Engineer: The target is a tyrosine-specific protein phosphatase domain-containing protein from Myxococcia, possibly one domain of a longer chain. The starting binder is a 79-residue minibinder.
Target sequence: MPLPIDEVYPGLWLGPCPSTPEFIRKLHVNYGVKRLVSVQTDADLTQLSLGWETLWMGLMSNAISPKRVPIVDFDDDALRVGLDSAVAAVDSAMSLPRVTYLHCTAGVNRSPSVAIGWLMAHKGLSLDEAWKQVTTRRESQPNRRALERWWQGRAGD
Starting binder sequence: MEEEIRKAAKEYEDYLDEAEEDGEDPEETIKEVREAFEDFLEDMDEEDKIYFIQAFLEFMSPDGKLRKVFEELLDELEQ

In silico complex, binder last:
Amino acid sequence: MPLPIDEVYPGLWLGPCPSTPEFIRKLHVNYGVKRLVSVQTDADLTQLSLGWETLWMGLMSNAISPKRVPIVDFDDDALRVGLDSAVAAVDSAMSLPRVTYLHCTAGVNRSPSVAIGWLMAHKGLSLDEAWKQVTTRRESQPNRRALERWWQGRAGD
Amino acid sequence: MEEEIRKAAKEYEDYLDEAEEDGEDPEETIKEVREAFEDFLEDMDEEDKIYFIQAFLEFMSPDGKLRKVFEELLDELEQ
């Protein structure tokens, strides 16, 4: 059974929280994932009847190295402010030829937004180009407003 | 818990061996593992941190690439 995840850039997969041991095992065995970036908060995990401890141990027991950059869901300012750190975490994970899994709870808003931001900051795509690349490969609703505001703030370089 | 720890030790040793065979510098992966442990342990009291790290050390190969990470973490706590 394939996981509900999509490769939006070579070696970068997006999807939901890997909330079961079977999901995590498949990330390792079937997709070769070695790195994970999570933007879930503790509140997100609690709503899934999970704790970070359980998820962390499952990931580590499959040699998937997690990095957590919590971003509050449904909060435009939290996403705008958190994009620098989340994009940096993705870029660090992608620095080696290893597969990275980037996720939030459903893989619809926060993690696709981070992927778009990473493509803009590190692969030279415009917002429209990065948006098209991510949304044509994964049905998602990234936060365009947060991305625009975030990118405008960086353009003050 | 013990079975999960044993599995983690084995899988990371295998991963680091593969990375070395591919010519990759394992230091980045080791750094990521260390950071993941530091983040996870942050809210535990000192006695629980020490117990958890010692449990990992019991299942690591004597010559495993990650053993030094856990030895260093333990040394920092016992100072």
């Amino acid at each position: 059974m394939p996981l509900p995840i999509d490769e939006v850039y070579p070696g970068l997969w997006l999807g939901p929280c890997p909330s079961t041991p079977e999901f995590i095992r498949k990330l390792h065995v079937n997709y070769g994932v070695k790195r994970l970036v999570s933007v879930q908060t503790d509140a997100d995990l609690t709503q899934l009847s999970l704790g970070w401890e359980t998820l962390w141990m499952g990931l580590m027991s499959n040699a998937i190295s997690p990095k957590r950059v919590p971003i509050v869901d449904f909060d435009d300012d939290a996403l705008r402010v958190g994009l620098d750190s989340a994009v940096a975490a993705v870029d660090s994970a992608m620095s080696l030829p290893r597969v990275t899994y980037l996720h939030c709870t459903a893989g619809v808003n926060r993690s696709p937004s981070v992927a778009i931001g990473w493509l803009m900051a590190h692969k030279g795509l415009s917002l429209d180009e990065a948006w098209k690349q991510v949304t044509t490969r994964r049905e998602s609703q990234p936060n365009r407003r947060a991305l625009e505001r975030w990118w405008q703030g960086r353009a003050g370089d | 818990m013990e079975e999960e720890i044993r599995k983690a030790a084995k899988e990371y040793e295998d991963y680091l061996d593969e990375a070395e065979e591919d010519g990759e510098d394992p230091e980045e992966t080791i750094k990521e593992v260390r950071e993941a442990f530091e983040d996870f342990l942050e809210d535990m009291d000192e006695e629980d941190k020490i117990y958890f790290i010692q449990a990992f050390l019991e299942f690591m190969s004597p010559d495993g690439k990650l053993r030094k990470v856990f030895e260093e973490l333990l040394d920092e706590l016992e100072q």
What does the site on the target look like?

Analyst: It mixes greasy and charged ground. Target helices supply Trp52, Trp56, Met57 and Met60, with Glu53 and Ser61 among them. Alongside lie the basic residues Lys34, Arg35, Lys67 and Arg98, plus Ser65 and Ala63. The starting binder is modelled with helix 1 along Met57, Met60 and Ser61, helix 2 over Trp56 and Arg35, and helix 3 touching Met57. Structures and binding outcomes here all come from computation; nothing has been measured.

Engineer: Trial 1 makes two substitutions, tyrosine 15 to phenylalanine and phenylalanine 40 to methionine. Are they predicted to raise, lower or preserve binding?

Analyst: They are predicted to lower it, so the starting design remains the running best. There, the binder's Tyr15, on helix 1, lies against target Lys34 and Arg98, and its Phe40, on helix 2, against target Glu53 and Trp56. The variant has no reliable modelled pose, so its new contacts are unknown and the contacts don't explain the drop.

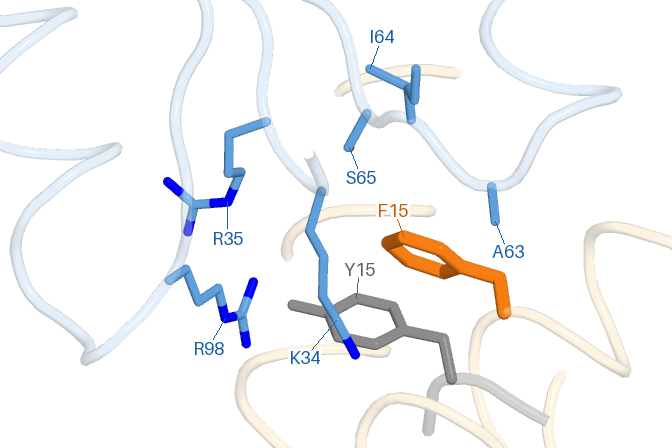
Close-up of tyrosine 15 to phenylalanine on the binder, old side chain gray and new one orange, with target residues including Lys34, Arg35 and Arg98 in blue. Here and below, any dashes link polar atoms that lie close in one sampled model; a bond that most other predictions lack is treated as absent in the text.

Engineer: Trial 2 pairs tyrosine 12 to arginine with valine 69 to leucine. Is this variant predicted to bind worse than the running best?

Analyst: Yes, worse, and it is not carried forward. The binder's Tyr12, mid-helix 1, packs against target Met60 and Ala63 and hydrogen-bonds to Ser65 and to the backbone of Ile64 and Ser65. Val69, on helix 4, has no steady target contact. The variant's pose is uncertain, but a charged arginine probably suits the greasy Met60 surface less well.

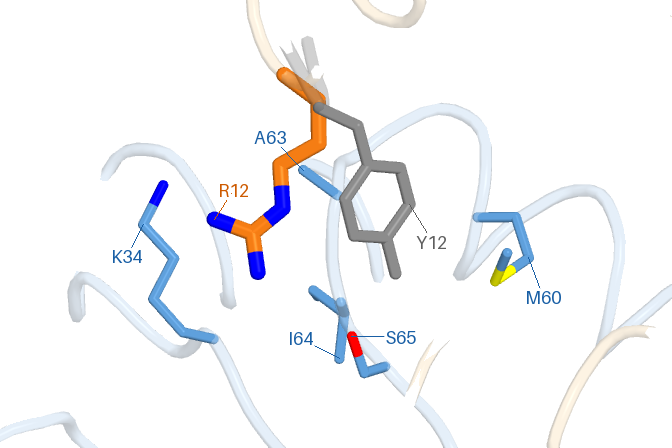
Close-up of tyrosine 12 to arginine, the variant laid onto the earlier design's pose, with target residues including Met60, Ala63 and Ser65.

Engineer: Trial 3 substitutes tyrosine 15 to arginine and glutamate 18 to leucine. Where does the variant land relative to the running best?

Analyst: Below it, by prediction, so the starting design stays. Tyr15 sits beside two basic target residues, Lys34 and Arg98, while the binder's Glu18, one turn along helix 1, has no steady contact. The model gives no dependable view of the new side chains. Placing arginine's positive charge near Lys34 and Arg98 is a likely cost, though the leucine's share can't be separated.

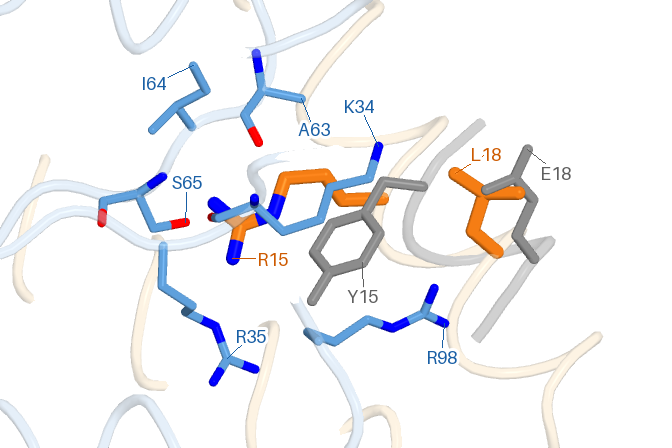
Close-up of tyrosine 15 to arginine and glutamate 18 to leucine, laid onto the earlier design's pose, with target residues including Lys34, Arg35 and Arg98.

Engineer: Trial 4 joins glutamate 4 to arginine with phenylalanine 56 to tyrosine. How is this variant expected to bind compared with the running best?

Analyst: Far more weakly, so neither substitution is kept. The binder's Glu4, near the start of helix 1, and Phe56, on helix 3, both pack against target Met57. No trustworthy pose shows what replaces those contacts. Tyrosine's added hydroxyl may be unwelcome against greasy Met57, but this trial can't tell the two changes apart.

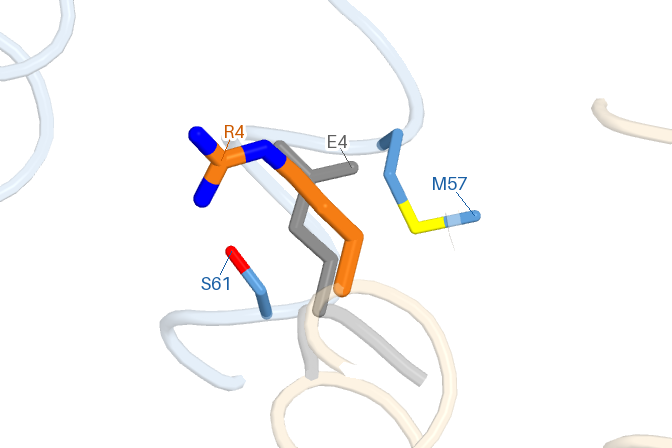
Close-up of glutamate 4 to arginine, laid onto the earlier design's pose, with target Met57 and Ser61.

Engineer: Trial 5 has phenylalanine 56 to tyrosine again, now with glutamate 18 to asparagine. Is the predicted effect on affinity positive, negative or null?

Analyst: Strongly negative, and the running best is unchanged. Glu18 has no steady target contact in that design, whereas Phe56 packs on target Met57. The variant's contacts can't be read with confidence. Tyrosine 56 is common to both steep predicted losses, which makes it a suspect, but it has never been tried alone.

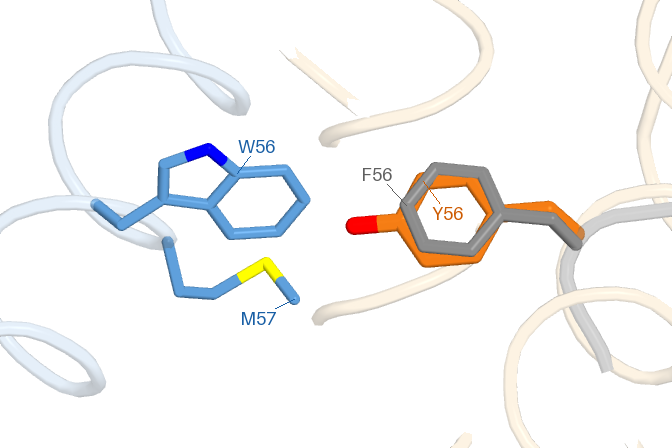
Close-up of phenylalanine 56 to tyrosine, laid onto the earlier design's pose, with target Trp56 and Met57.

Engineer: Trial 6 puts in two tyrosines, glutamate 11 to tyrosine and alanine 36 to tyrosine. Is binding predicted to rise, fall or hold?

Analyst: It falls a long way in the prediction, so both are dropped. The binder's Glu11, on helix 1, hydrogen-bonds to target His28 and packs on Ser61. Ala36, on helix 2, uses its backbone to hydrogen-bond with target Trp56. The variant's arrangement is unclear, but two bulky rings may crowd places where the helices lie close to the target.

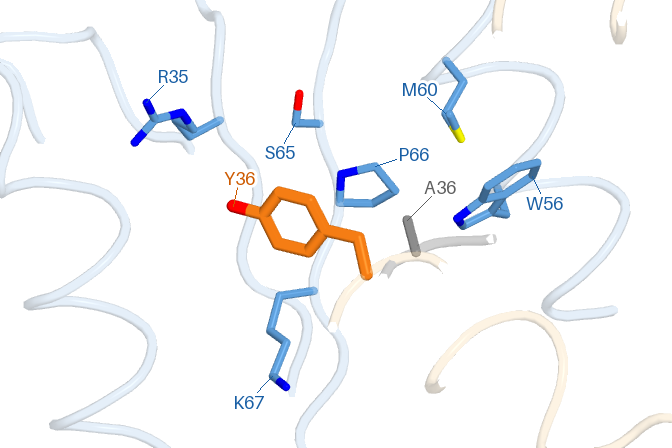
Close-up of alanine 36 to tyrosine, with target residues including Trp56, Ser65 and Pro66.

Engineer: Trial 7 combines glutamate 11 to glycine with aspartate 22 to glutamate. Is this variant predicted to be worse than the running best?

Analyst: No, it is predicted to be better, and it becomes the running best. Gly11 gives up the His28 hydrogen bond and makes only slight contact with target Met60, Ser61 and Ala63. Nearby, the backbone of the binder's Ala8 gains a hydrogen bond to Ser61. At the far end of helix 1, Glu22 forms a salt bridge with target Lys34, where Asp22 had no steady contact. That charge pairing plausibly helps, but the trial doesn't isolate it from the glycine.

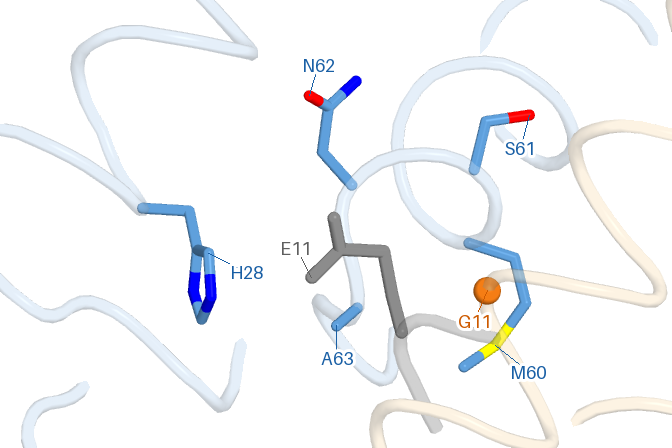
Close-up of glutamate 11 to glycine, with target residues including His28, Ser61 and Ala63.

Engineer: Trial 8, on that new design, makes isoleucine 5 to tyrosine and tyrosine 15 to leucine. Where does it land?

Analyst: Far below the running best, according to the prediction, so it goes no further. The binder's Ile5 packs on target Met57. Tyr15 now packs against Lys34, Met60, Ala63 and Ser65 and hydrogen-bonds to Arg35 and Arg98. The variant's own contacts are not resolved. Leucine has no aromatic ring to lay against this mixed surface, a possible reason, though tyrosine 5 may also contribute.

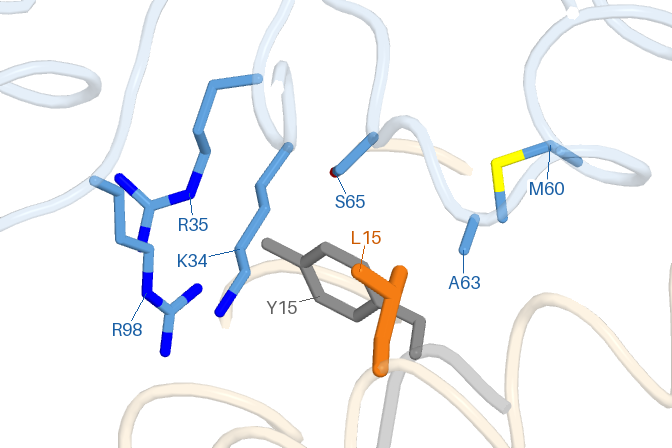
Close-up of tyrosine 15 to leucine, with target residues including Lys34, Arg35, Met60 and Arg98.

Engineer: Trial 9 makes glutamate 24 to aspartate and glutamate 32 to arginine. How does the variant bind in the model, next to the running best?

Analyst: More weakly, so the glutamates stay. In the loop after helix 1, Asp24 keeps Glu24's salt bridge with target Arg98 but loses its packing there. On helix 2, Glu32 had salt bridges with target Arg35 and Arg98 and a hydrogen bond to Ser65. Arg32 instead hydrogen-bonds to Ser95 and to the backbone of Ser92, while its positive charge sits close to Arg35. That repulsion probably outweighs the new bonds.

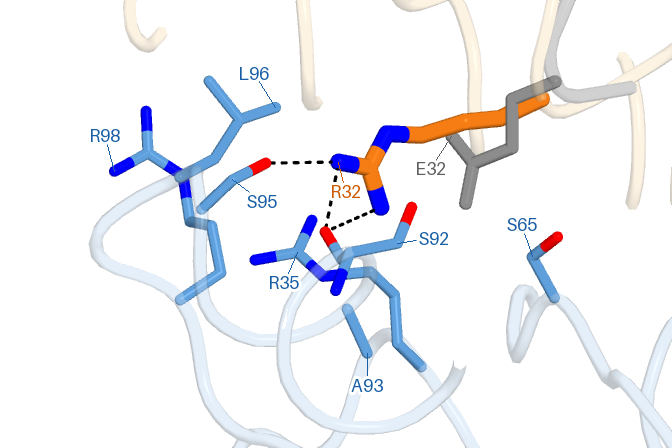
Close-up of glutamate 32 to arginine, with target residues including Arg35, Ser92, Ser95 and Arg98.

Engineer: Trial 10 brings tyrosine 12 to methionine and alanine 36 to serine. Is the predicted effect positive, negative or null?

Analyst: Positive, and large; this variant becomes the running best. By now Tyr12 only packs on target Trp56 and Met60, and Met12 packs on the same two. Ser36 keeps the backbone hydrogen bond to Trp56, and its side chain adds hydrogen bonds to Trp56 and to the backbone of Pro66. Those extra polar contacts from a small side chain are a plausible source of the gain, though methionine 12 could share in it.

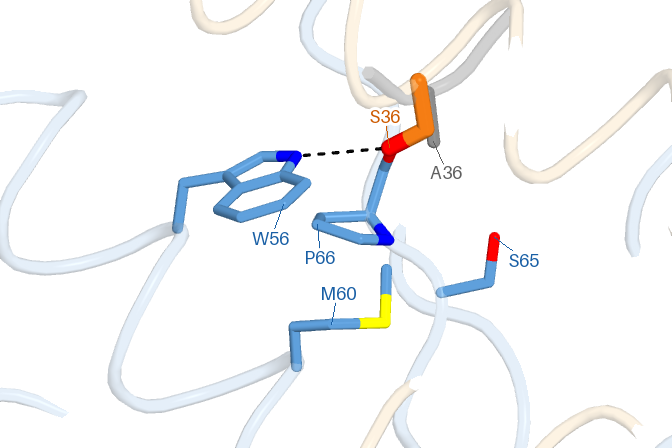
Close-up of alanine 36 to serine, with target Trp56, Met60, Ser65 and Pro66.

Engineer: Trial 11 turns two acids neutral, glutamate 18 to serine and glutamate 32 to methionine. Does the prediction have binding raised, lowered or preserved?

Analyst: Preserved, near enough, so the running best stands. Glu18 had a hydrogen bond to target His28 and a salt bridge with Lys34; Ser18 hydrogen-bonds to Lys34 and Arg98 instead. Met32 loses Glu32's salt bridge with Arg35 and hydrogen bond to Ser65, but packs on Arg35 and Leu96. Greasy packing may roughly repay the lost charge pairing.

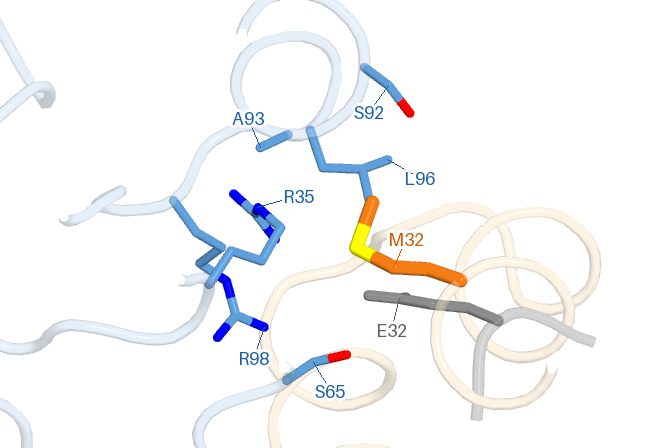
Close-up of glutamate 32 to methionine, with target residues including Arg35, Ser65 and Leu96.

Engineer: Trial 12 makes glutamate 24 to leucine and phenylalanine 37 to valine. Is it predicted to be worse than the running best?

Analyst: No, the two are comparable, and neither substitution is adopted. Leu24 gives up the salt bridge with target Arg98 but packs on Pro97 and Arg98. On helix 2, Val37 still packs on target Trp56, as Phe37 did. Retained packing could explain the level result.

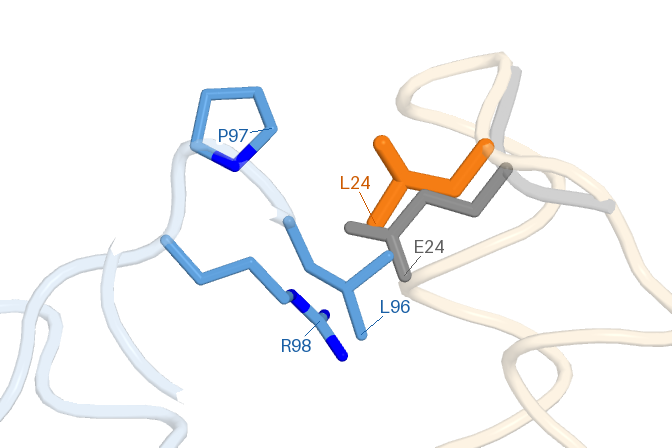
Close-up of glutamate 24 to leucine, with target Leu96, Pro97 and Arg98.

Engineer: Trial 13 returns to the pair from trial 1, tyrosine 15 to phenylalanine and phenylalanine 40 to methionine, now on the running best. Where does it land?

Analyst: Above it, in the prediction, so this becomes the running best. Phe15 loses the hydrogen bond to target Arg35 but packs on it, while still packing on Lys34, Ala63 and Ser65. Met40 lies against target Trp52, Glu53 and Trp56. Elsewhere, the binder's Glu22 reaches Arg98 and Glu24 forms a salt bridge with Arg35. The same pair lost on the starting design, so its value seems to depend on the surrounding sequence; the contacts don't show exactly why.

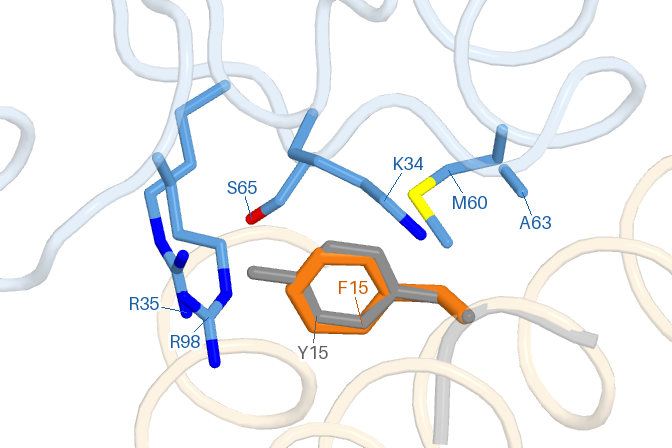
Close-up of tyrosine 15 to phenylalanine, with target residues including Lys34, Arg35, Ala63 and Ser65.

Engineer: Trial 14 substitutes glutamate 4 to methionine and proline 26 to methionine. How is the variant predicted to bind?

Analyst: About as the running best does, so nothing changes. Met4 packs on target Met57 just as Glu4 did, and position 26, at the start of helix 2, has no steady target contact either way. The backbone hydrogen bond from Glu22 to target Arg98 disappears, without a clear predicted penalty.

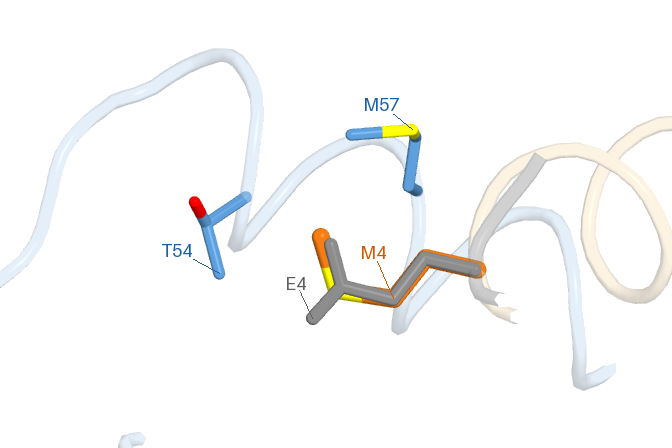
Close-up of glutamate 4 to methionine, with target Thr54 and Met57.

Engineer: Trial 15 makes glutamate 22 to aspartate and arginine 67 to glycine. Positive, negative or null in the predictions?

Analyst: Null, or close to it, and the running best is retained. Asp22 keeps the salt bridge with target Arg98, loses the backbone hydrogen bond there and packs on Pro97. Position 67, on helix 4, touches nothing steadily before or after. The preserved negative charge probably matters most.

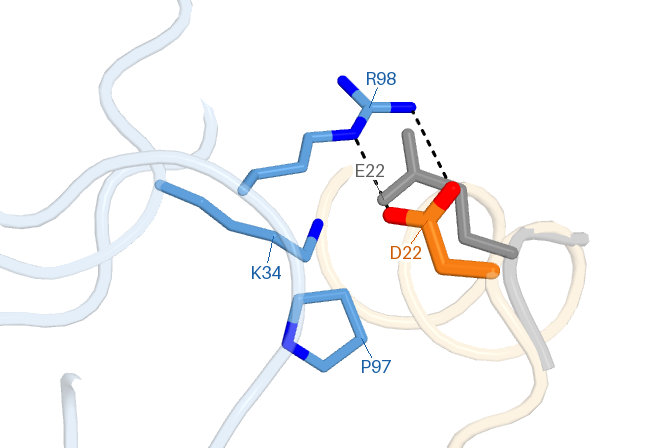
Close-up of glutamate 22 to aspartate, with target Lys34, Pro97 and Arg98.

Engineer: Trial 16 combines glycine 11 to proline with glutamate 22 to asparagine. Does this raise, lower or preserve predicted binding?

Analyst: It lowers it greatly, so the running best holds. Pro11 packs on target Ser61 and Ala63, more than Gly11 managed, yet Ala8 loses its packing on Met57 and its backbone hydrogen bond to Ser61. Asn22 has no steady target contact. Without a negative charge it can't form a salt bridge with Arg98, a likely part of the loss, but proline's share is unknown.

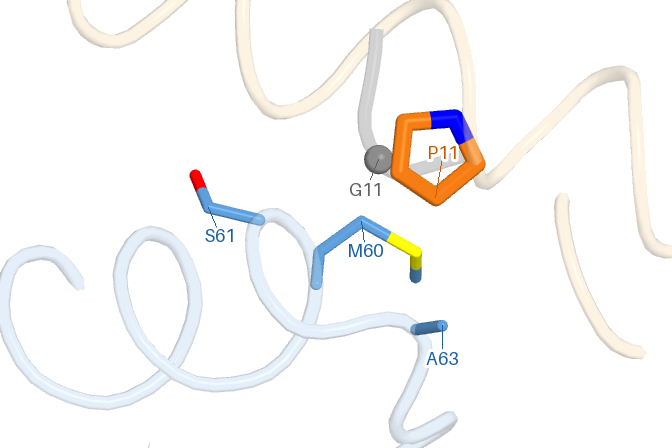
Close-up of glycine 11 to proline, with target Met60, Ser61 and Ala63.

Engineer: Which design finishes as the best?

Analyst: The one from trial 13, predicted to bind far better than the start. It carries glycine 11, methionine 12, phenylalanine 15, glutamate 22, serine 36 and methionine 40.
Final binder sequence: MEEEIRKAAKGMEDFLDEAEEEGEDPEETIKEVRESFEDMLEDMDEEDKIYFIQAFLEFMSPDGKLRKVFEELLDELEQ

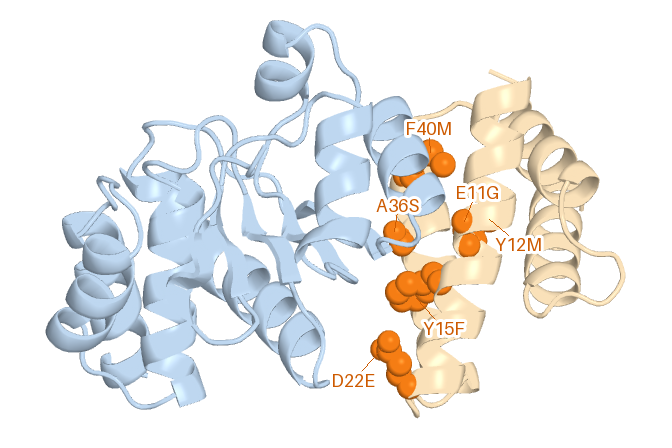
The whole final complex, target pale blue and binder pale orange, with the side chains that differ from the start as orange spheres.

Engineer: So what does this target want from a binder?

Analyst: The predictions favor a greasy core ringed by acids. On the binder, positions 12, 37 and 40 should offer greasy side chains to target Trp56; methionine serves at 12 and 40, and valine is tolerated at 37. Position 15 favors an aromatic, with phenylalanine best in the later background; arginine and leucine both came with losses. Position 56 is best left as phenylalanine, since both trials with tyrosine there fell steeply.

Near target Lys34, Arg35 and Arg98, negative charge is the safer choice. Position 22 favors glutamate or aspartate. Positions 24 and 32 do well with glutamate but tolerate leucine and methionine respectively, while arginine at 32 looks unfavorable. Position 36 wants something small, ideally serine, and position 11 seems to favor glycine over tyrosine or proline. Most substitutions came in pairs, so these are leanings rather than isolated effects. The repeated pair adds a last lesson: a substitution that fails in one background may be worth retrying in a better one.